The target is the acyl-coenzyme A thioesterase THEM4 from Lachnospiraceae, or possibly one domain of it.

Target sequence: MTEKVQFKHCFVCGPENPIGLHVPIEEGDKKAWCRWTAGEDFAGYTNVLHGGIMASIMDDLMAHATYSLGIEVVTAHLEMDYKSPAYIGDELDCEAHVTDVGKGRSMRLEGTIYCGDRLVVQARSVMVIVAHFGEDKK

Starting minibinder: GREGALQIIKDALEEYAKQNYNEEEQEAAQEVWEEDGDFISEEFMEEALAAESEEELQAVVNMAVNTLAFMVGVLMRERALRQ

The predicted pose of the binder on its target:
């Protein structure tokens, strides 16, 4: 049975945050993904999805990508490379995965956001372990 | 080269620590370097090796140092919570 960590008030995925995005995040072994449609309330310029919203989704996905390891992380470094605009109404396919785990407490991740075949975001990050959750006997 | 870039980042962290940290924080920076320094530096290595000017190299080194300094903060908070 996979233990799913959920922070009820997370801005991105928390089901109890009344102003949250409520993104339905899926998790696998050292990876996370979602499909999310850009709503009008999240526009920056007219008809363009705010780049900060995509950064929030990516940041949360990268944390979720580490949960299979039984750890809580904080973001020490996040790079967002915006390859093309996302528009209101676009259905975005977002993913993140762990690329490397250091001997200390740091991890490197990468992620992407696509709209269909169009690359919207390429991202990478350094995450830092701040806690372990659950008892894991492996 | 790669070893040279690693040394530049290490030296930059030491200088940052001298200017901004007390003695306990400087010791924490040393520990962070030993545990995570190479790993963090590798995240920035392609950009450091591709730098075409001192200014470009320094910008990359600053990003690496900022990431390492974040780690020092995490370590210091953890130590404070254990006391």
């Amino acid at each position: 049975m996979t233990e799913k960590v959920q922070f009820k008030h997370c801005f991105v995925c928390g089901p109890e945050n009344p102003i949250g995005l409520h993104v339905p995040i899926e998790e696998g072994d050292k990876k996370a993904w979602c499909r999310w449609t850009a709503g009008e309330d999240f526009a920056g310029y007219t008809n363009v999805l705010h780049g900060g919203i995509m950064a929030s989704i990516m940041d949360d996905l990268m944390a979720h990508a580490t949960y299979s390891l039984g750890i809580e992380v904080v973001t020490a470094h996040l790079e967002m490379d915006y390859k093309s605009p996302a528009y209101i109404g676009d259905e975005l396919d977002c993913e993140a995965h762990v690329t490397d785990v250091g001997k200390g407490r740091s991890m490197r991740l990468e992620g992407t956001i696509y709209c269909g075949d169009r690359l919207v975001v390429q991202a990478r990050s350094v995450m830092v372990i701040v806690a372990h959750f659950g008892e894991d006997k492996k | 080269g790669r070893e040279g870039a690693l040394q530049i980042i290490k030296d930059a962290l030491e200088e940052y620590a001298k200017q901004n940290y007390n003695e306990e924080e400087q010791e924490a920076a040393q520990e962070v370097w030993e545990e995570d320094g190479d790993f963090i530096s590798e995240e920035f290595m392609e950009e450091a090796l591709a730098a075409e000017s001192e200014e470009e190299l320094q910008a990359v080194v600053n990003m690496a140092v900022n990431t390492l300094a974040f780690m020092v903060g995490v370590l210091m908070r953890e130590r404070a919570l254990r006391q």

All structures and binding effects described here are computed, not measured.

## Design 1: D36Y, F39Y, E78D

The variant carrying D36Y, F39Y and E78D is predicted to bind far less strongly than the starting design. Originally, the binder's D36 hydrogen-bonds to the target's S106 and the R105 backbone, F39 packs along D100–G102 and S106–R108, and E78 forms a salt bridge with R105. The variant has no reliable pose, so the loss cannot be traced to one change.

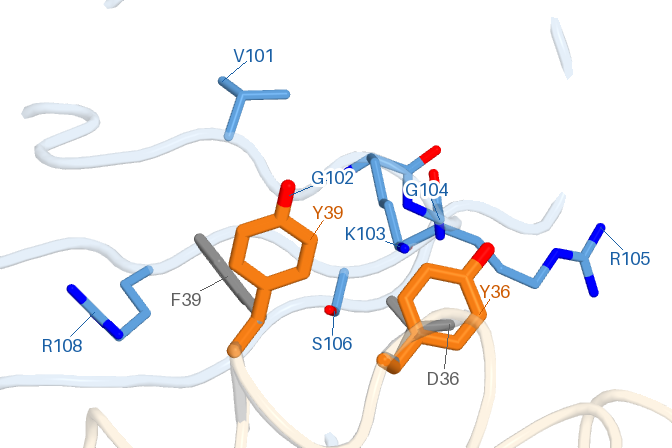
F39Y and D36Y laid onto the earlier pose near target V101–S106 and R108, with old side chains gray, new ones orange and target residues blue. In every panel, a dashed line is a polar contact in that particular model; a bond that most other predictions lack is treated as absent in the text.

## Design 2: E47R

In a word, the prediction for E47R is better. The binder's glutamate pairs with the target's R124 but sits near the like-charged E79. Arginine reverses this, pairing with E79 and sitting near R124. Binder E43 also loses its backbone hydrogen bond to R124. The contacts alone do not explain why this trade helps. E47R is carried forward into the running best.

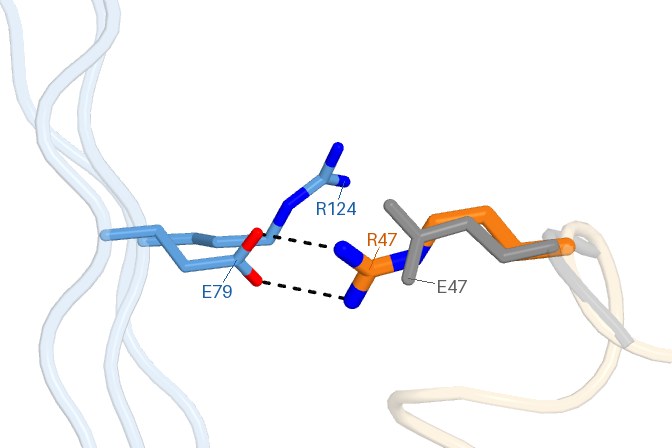
E47R beside target E79 and R124.

## Design 3: E43R, F44L, E78H

With E43R, F44L and E78H, predicted binding worsens sharply, and no dependable pose emerges. In the running best, E43 forms salt bridges with the target's R108 and R124, F44 rests on H77, and E78 pairs with R105. Placing arginine among target arginines may be costly, but that effect is not isolated.

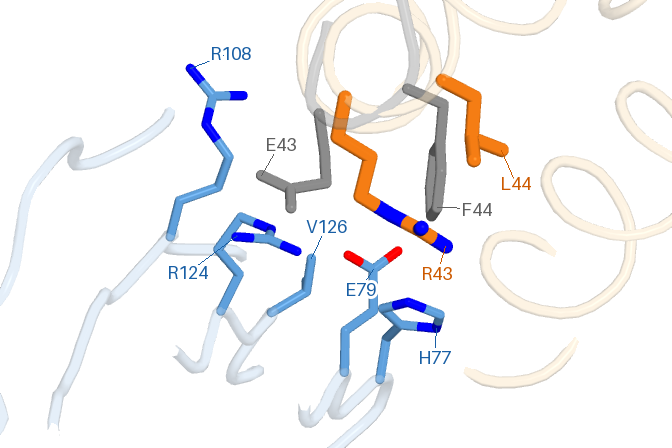
E43R and F44L with target H77, E79, R108, R124 and V126.

## Design 4: F70I

F70I pushes predicted binding downward. The phenylalanine on the binder's third helix spreads across the target's strand residues V74, T75, A76 and V128, whereas isoleucine reaches only A76. Being hydrophobic is apparently not enough here, and the ring's shape probably matters.

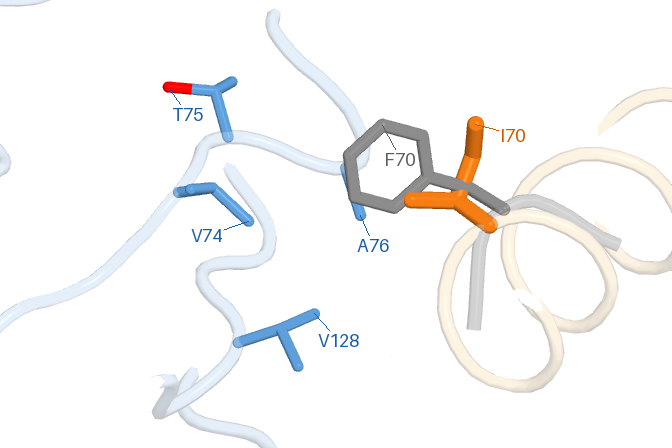
F70I against target V74, T75, A76 and V128.

## Design 5: E43F

With E43F, computed affinity improves. The glutamate, on the binder's second helix, pairs with the target's R108 and R124 but lies close to E79. Phenylalanine gives up those salt bridges, keeps the packing on R108 and V126, and extends it to H77, E79, R124 and S125. The backbone hydrogen bond to R124 returns, and binder I40 now touches V126.

Either the wider packing or the removal of a charge beside E79 could explain the gain. E43F is kept.

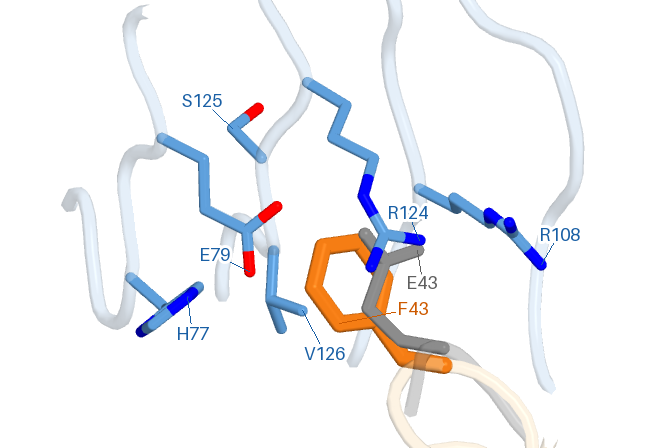
E43F among target H77, E79, R108 and R124–V126.

## Design 6: F44H, F70D, M71L

The F44H, F70D and M71L variant is expected to bind much more weakly than the running best. Histidine preserves the contact with the target's H77. Aspartate retains only A76 from the F70 patch, while leucine keeps V128 but loses methionine's reach to R105 and S106. A charge on a largely nonpolar patch is a plausible cause, though the changes are not separated.

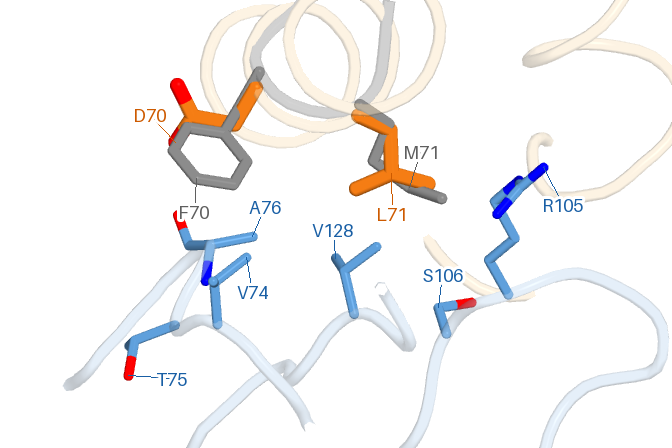
F70D and M71L with target V74–A76, R105, S106 and V128.

## Design 7: F70W

The one-word forecast for F70W is worse. Tryptophan adds a hydrogen bond to the target's T75 backbone and still touches A76, but loses the packing on V74, T75 and V128. Since isoleucine also falls short, this patch seems to suit phenylalanine's particular size and shape.

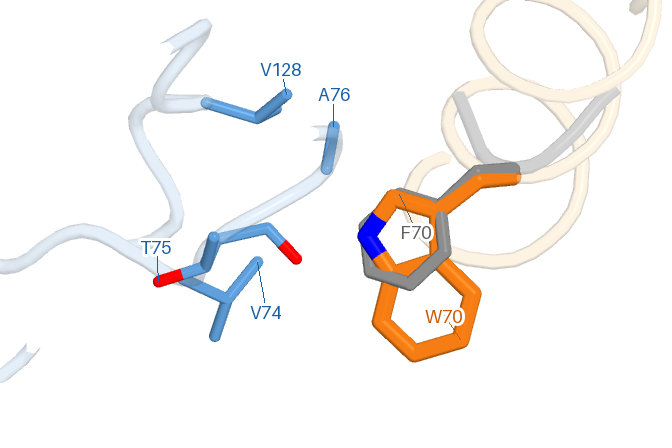
F70W beside target V74, T75, A76 and V128.

## Design 8: F39H

With F39H, predicted binding roughly holds. Histidine covers the same target residues as phenylalanine and adds hydrogen bonds to D100, S106 and R108. Binder D36 and I40 also gain packing on S106, and E42 on R108. The new polar bonds may only repay the cost of taking histidine out of water. The running best keeps F39.

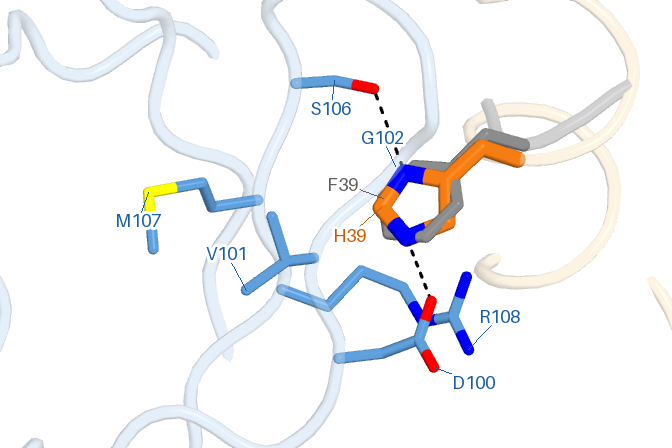
F39H against target D100–G102 and S106–R108.

## Design 9: A5L, I8V, F43E

Together, A5L, I8V and F43E lower modelled binding. Positions 5 and 8, on the binder's first helix, have no lasting target contact before or after. Glutamate at 43 regains its salt bridges but sits beside the target's E79 again and loses the ring's wider packing. Binder I40 shifts from V126 to S106, and M71 leaves R105. Undoing E43F is the likeliest cause, though effects within the binder remain possible.

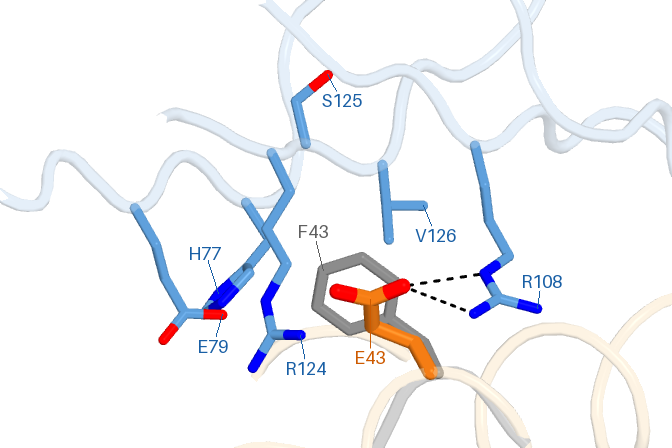
F43E with target H77, E79, R108 and R124–V126.

## Design 10: F43S

With F43S, predicted affinity is about maintained. Serine touches only the target's R108, to which it hydrogen-bonds, and binder I40 loses V126. That so small a residue matches phenylalanine suggests the earlier gain owes more to removing glutamate than to adding a ring. F43 stays in the running best.

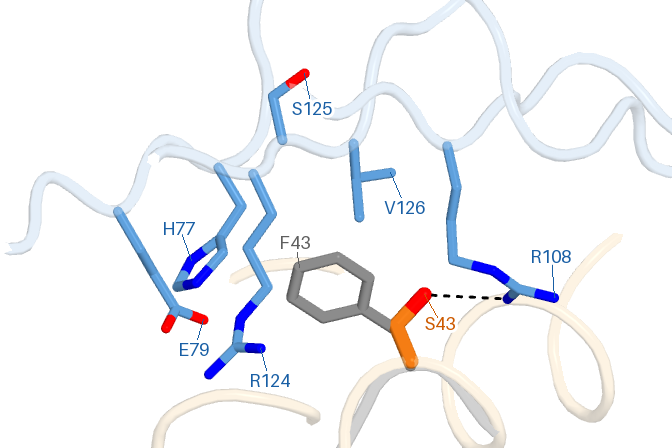
F43S with target H77, E79, R108 and R124–V126.

## Design 11: E35Y, R47K, T67K

The variant with E35Y, R47K and T67K is computed to bind far less strongly than the running best. Position 35 keeps its backbone hydrogen bond to the target's G104, and K47 keeps the salt bridge with E79. At 67, threonine's packing on V126 gives way to a lysine that touches H77 and hydrogen-bonds to the A76 backbone. Binder I40 also loses V126. Crowding a long, charged side chain against these strands may be the problem, but it is not tested alone.

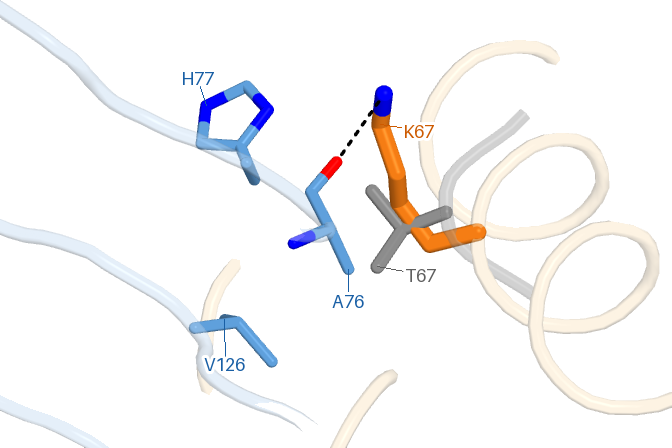
T67K near target A76, H77 and V126.

## Design 12: E35A, D36S, E78R

For E35A, D36S and E78R, the predicted verdict is much worse, with no trustworthy pose. In the running best, binder positions 35 and 36 hold the target's G104–S106 through hydrogen bonds. Serine may not reproduce aspartate's bonds, and E78R puts a positive charge where R105 has a negative partner. Either could contribute.

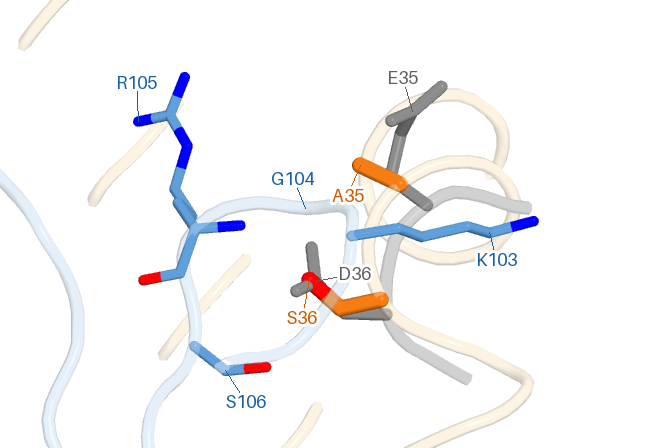
D36S and E35A laid onto the earlier pose beside target K103–S106.

## Design 13: F39Y, R47T, M71Q

Under F39Y, R47T and M71Q, modelled binding drops steeply. Tyrosine keeps the packing at 39 and adds hydrogen bonds to the target's D100 and R108. Threonine loses the E79 salt bridge and only grazes R124. Glutamine keeps V128 and hydrogen-bonds to S106 but leaves R105, while binder D36 loses its bonds to S106 and I40 loses V126. The new bonds apparently fail to replace the old ones, although no single change can be blamed.

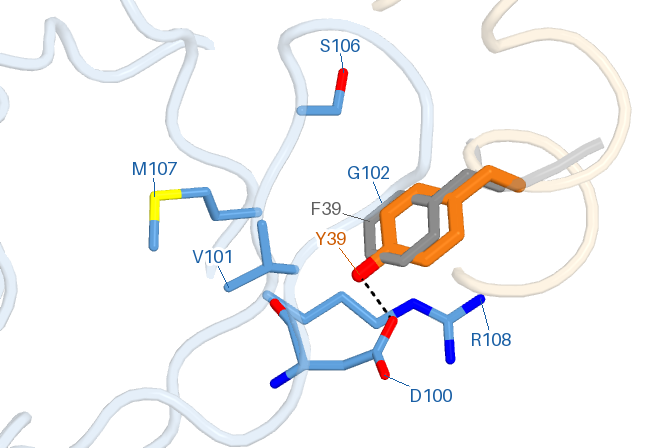
F39Y against target D100–G102 and S106–R108.

## Design 14: E35D, M63E, T67V

E35D, M63E and T67V push predicted binding upward. D35 preserves the backbone bond to the target's G104. Position 63 goes from brushing H77 to placing a negative charge near E79, which hardly looks helpful. Valine, similar to threonine in size but nonpolar, packs on H77 instead of V126. It may suit this surface better, but the contacts do not clearly explain the gain. All three changes are carried forward.

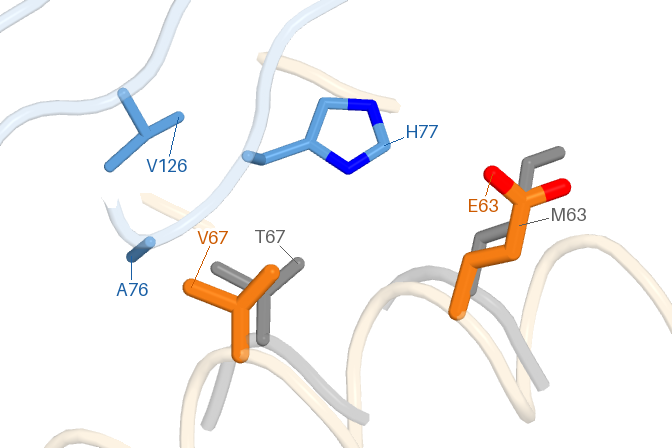
T67V and M63E near target A76, H77 and V126.

## Design 15: E34D, F39L, E78L

With E34D, F39L and E78L, expected affinity improves. Position 34, previously in only faint contact with the target's K103, now makes a backbone hydrogen bond to it. Leucine at 39 covers just S106 and M107, and binder D36 gains packing on S106. L78 lies against R105 in place of the salt bridge, presumably using the nonpolar part of the arginine.

Neither the ring at 39 nor the acid at 78 appears essential in this combination, though the credit cannot be divided. All three join the running best.

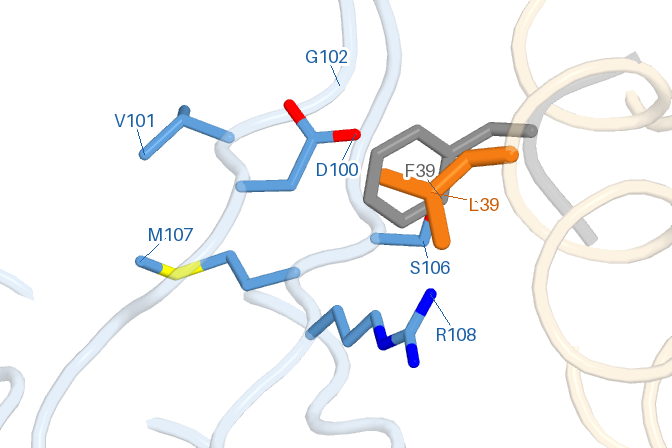
F39L with target D100–G102 and S106–R108.

## Design 16: F44T, E63N, F70L

The F44T, E63N and F70L variant is predicted to bind much less strongly than the running best, and it finds no convincing pose. Asparagine removes a like charge near the target's E79, but the other changes take away the rings covering H77 and the V74–A76 and V128 patch. The result fits the earlier sensitivity of position 70 without isolating it.

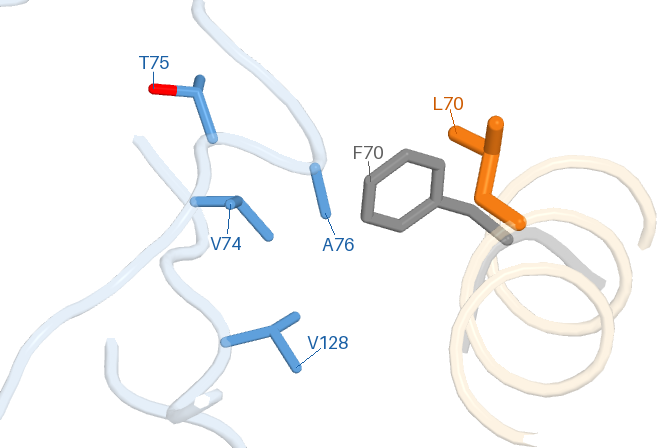
F70L laid onto the earlier pose against target V74–A76 and V128.

## Design 17: D36P, F43Y, R47H

The outlook predicted for D36P, F43Y and R47H is far worse, again without a reliable pose. Proline cannot make aspartate's side-chain hydrogen bonds to the target's R105 and S106, and it may distort the helix. A mostly neutral histidine is a poor substitute for arginine opposite E79, and tyrosine adds a hydroxyl to a closely packed ring. Their separate costs are unknown.

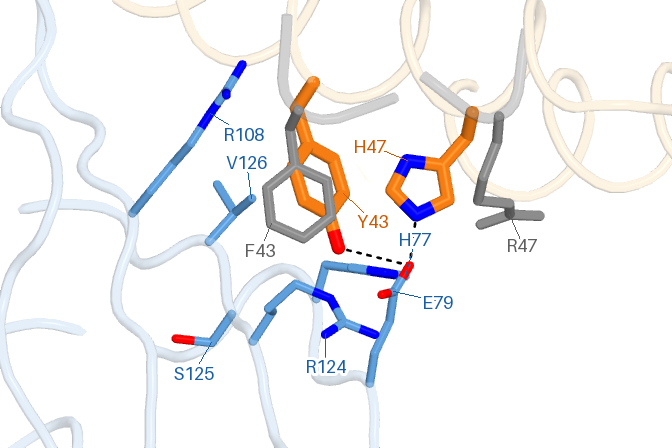
F43Y and R47H with target H77, E79, R108 and R124–V126.

## Design 18: F43E

With F43E alone, predicted binding worsens. Glutamate restores the salt bridges with the target's R108 and R124, but brings a like charge back beside E79 and loses the wider packing and the backbone bond to R124. Given that serine is tolerated, an acid seems unwelcome here despite the neighboring arginines.

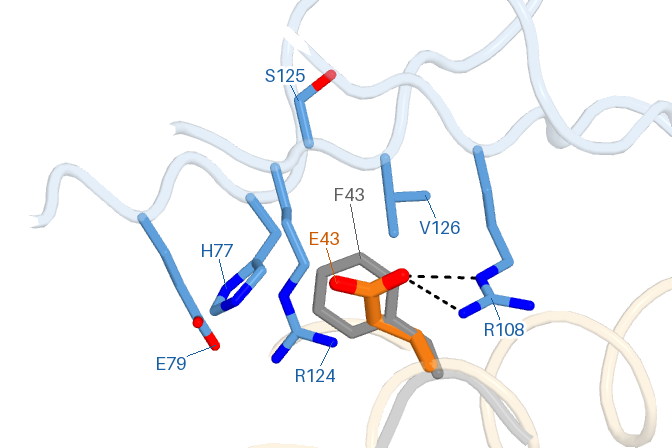
F43E among target H77, E79, R108 and R124–V126.

## Overall assessment

The best overall is design 15, which carries E34D, E35D, F39L, E43F, E47R, M63E, T67V and E78L. It has a confidently modelled interface and is predicted to bind far better than the start.

Final sequence: GREGALQIIKDALEEYAKQNYNEEEQEAAQEVWDDDGDLISEFFMERALAAESEEELQAVVNEAVNVLAFMVGVLMRLRALRQ

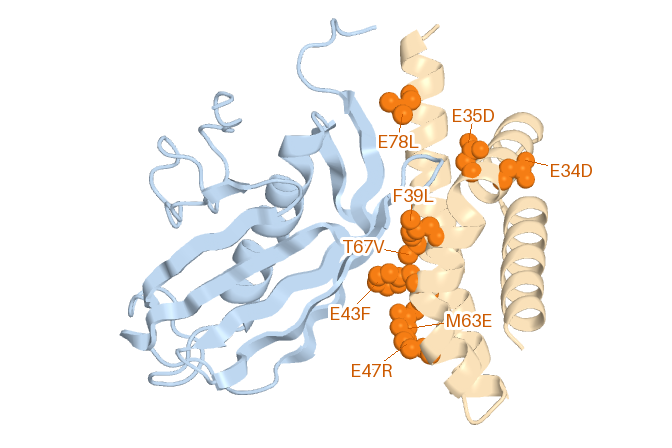
The final complex, with the target pale blue, the binder pale orange and side chains that differ from the start shown as orange spheres.

The predictions favor a binder that lays two helices across the target's strands and hydrogen-bonds to its K103–S106 segment. Binder positions 34 and 35 bond through their backbones, and D36 through its side chain. Every design replacing D36 fares far worse, though always alongside other changes.

The clearest preferences are phenylalanine at 70, over the target's V74–A76 and V128; an uncharged residue at 43, where phenylalanine and serine both serve; and arginine rather than glutamate at 47, opposite E79. With less direct support, the predictions favor nonpolar packing elsewhere on the binder: F44 and V67 on H77, I40 on V126, M71 and V74 on V128, and L78 on R105. Position 39 accepts phenylalanine, histidine or, in combination, leucine.

The changes to avoid are glutamate at 43, isoleucine or tryptophan at 70 and, more tentatively, a charge at 67 or 70. Extra salt bridges and hydrogen bonds do not by themselves raise predicted affinity for this target.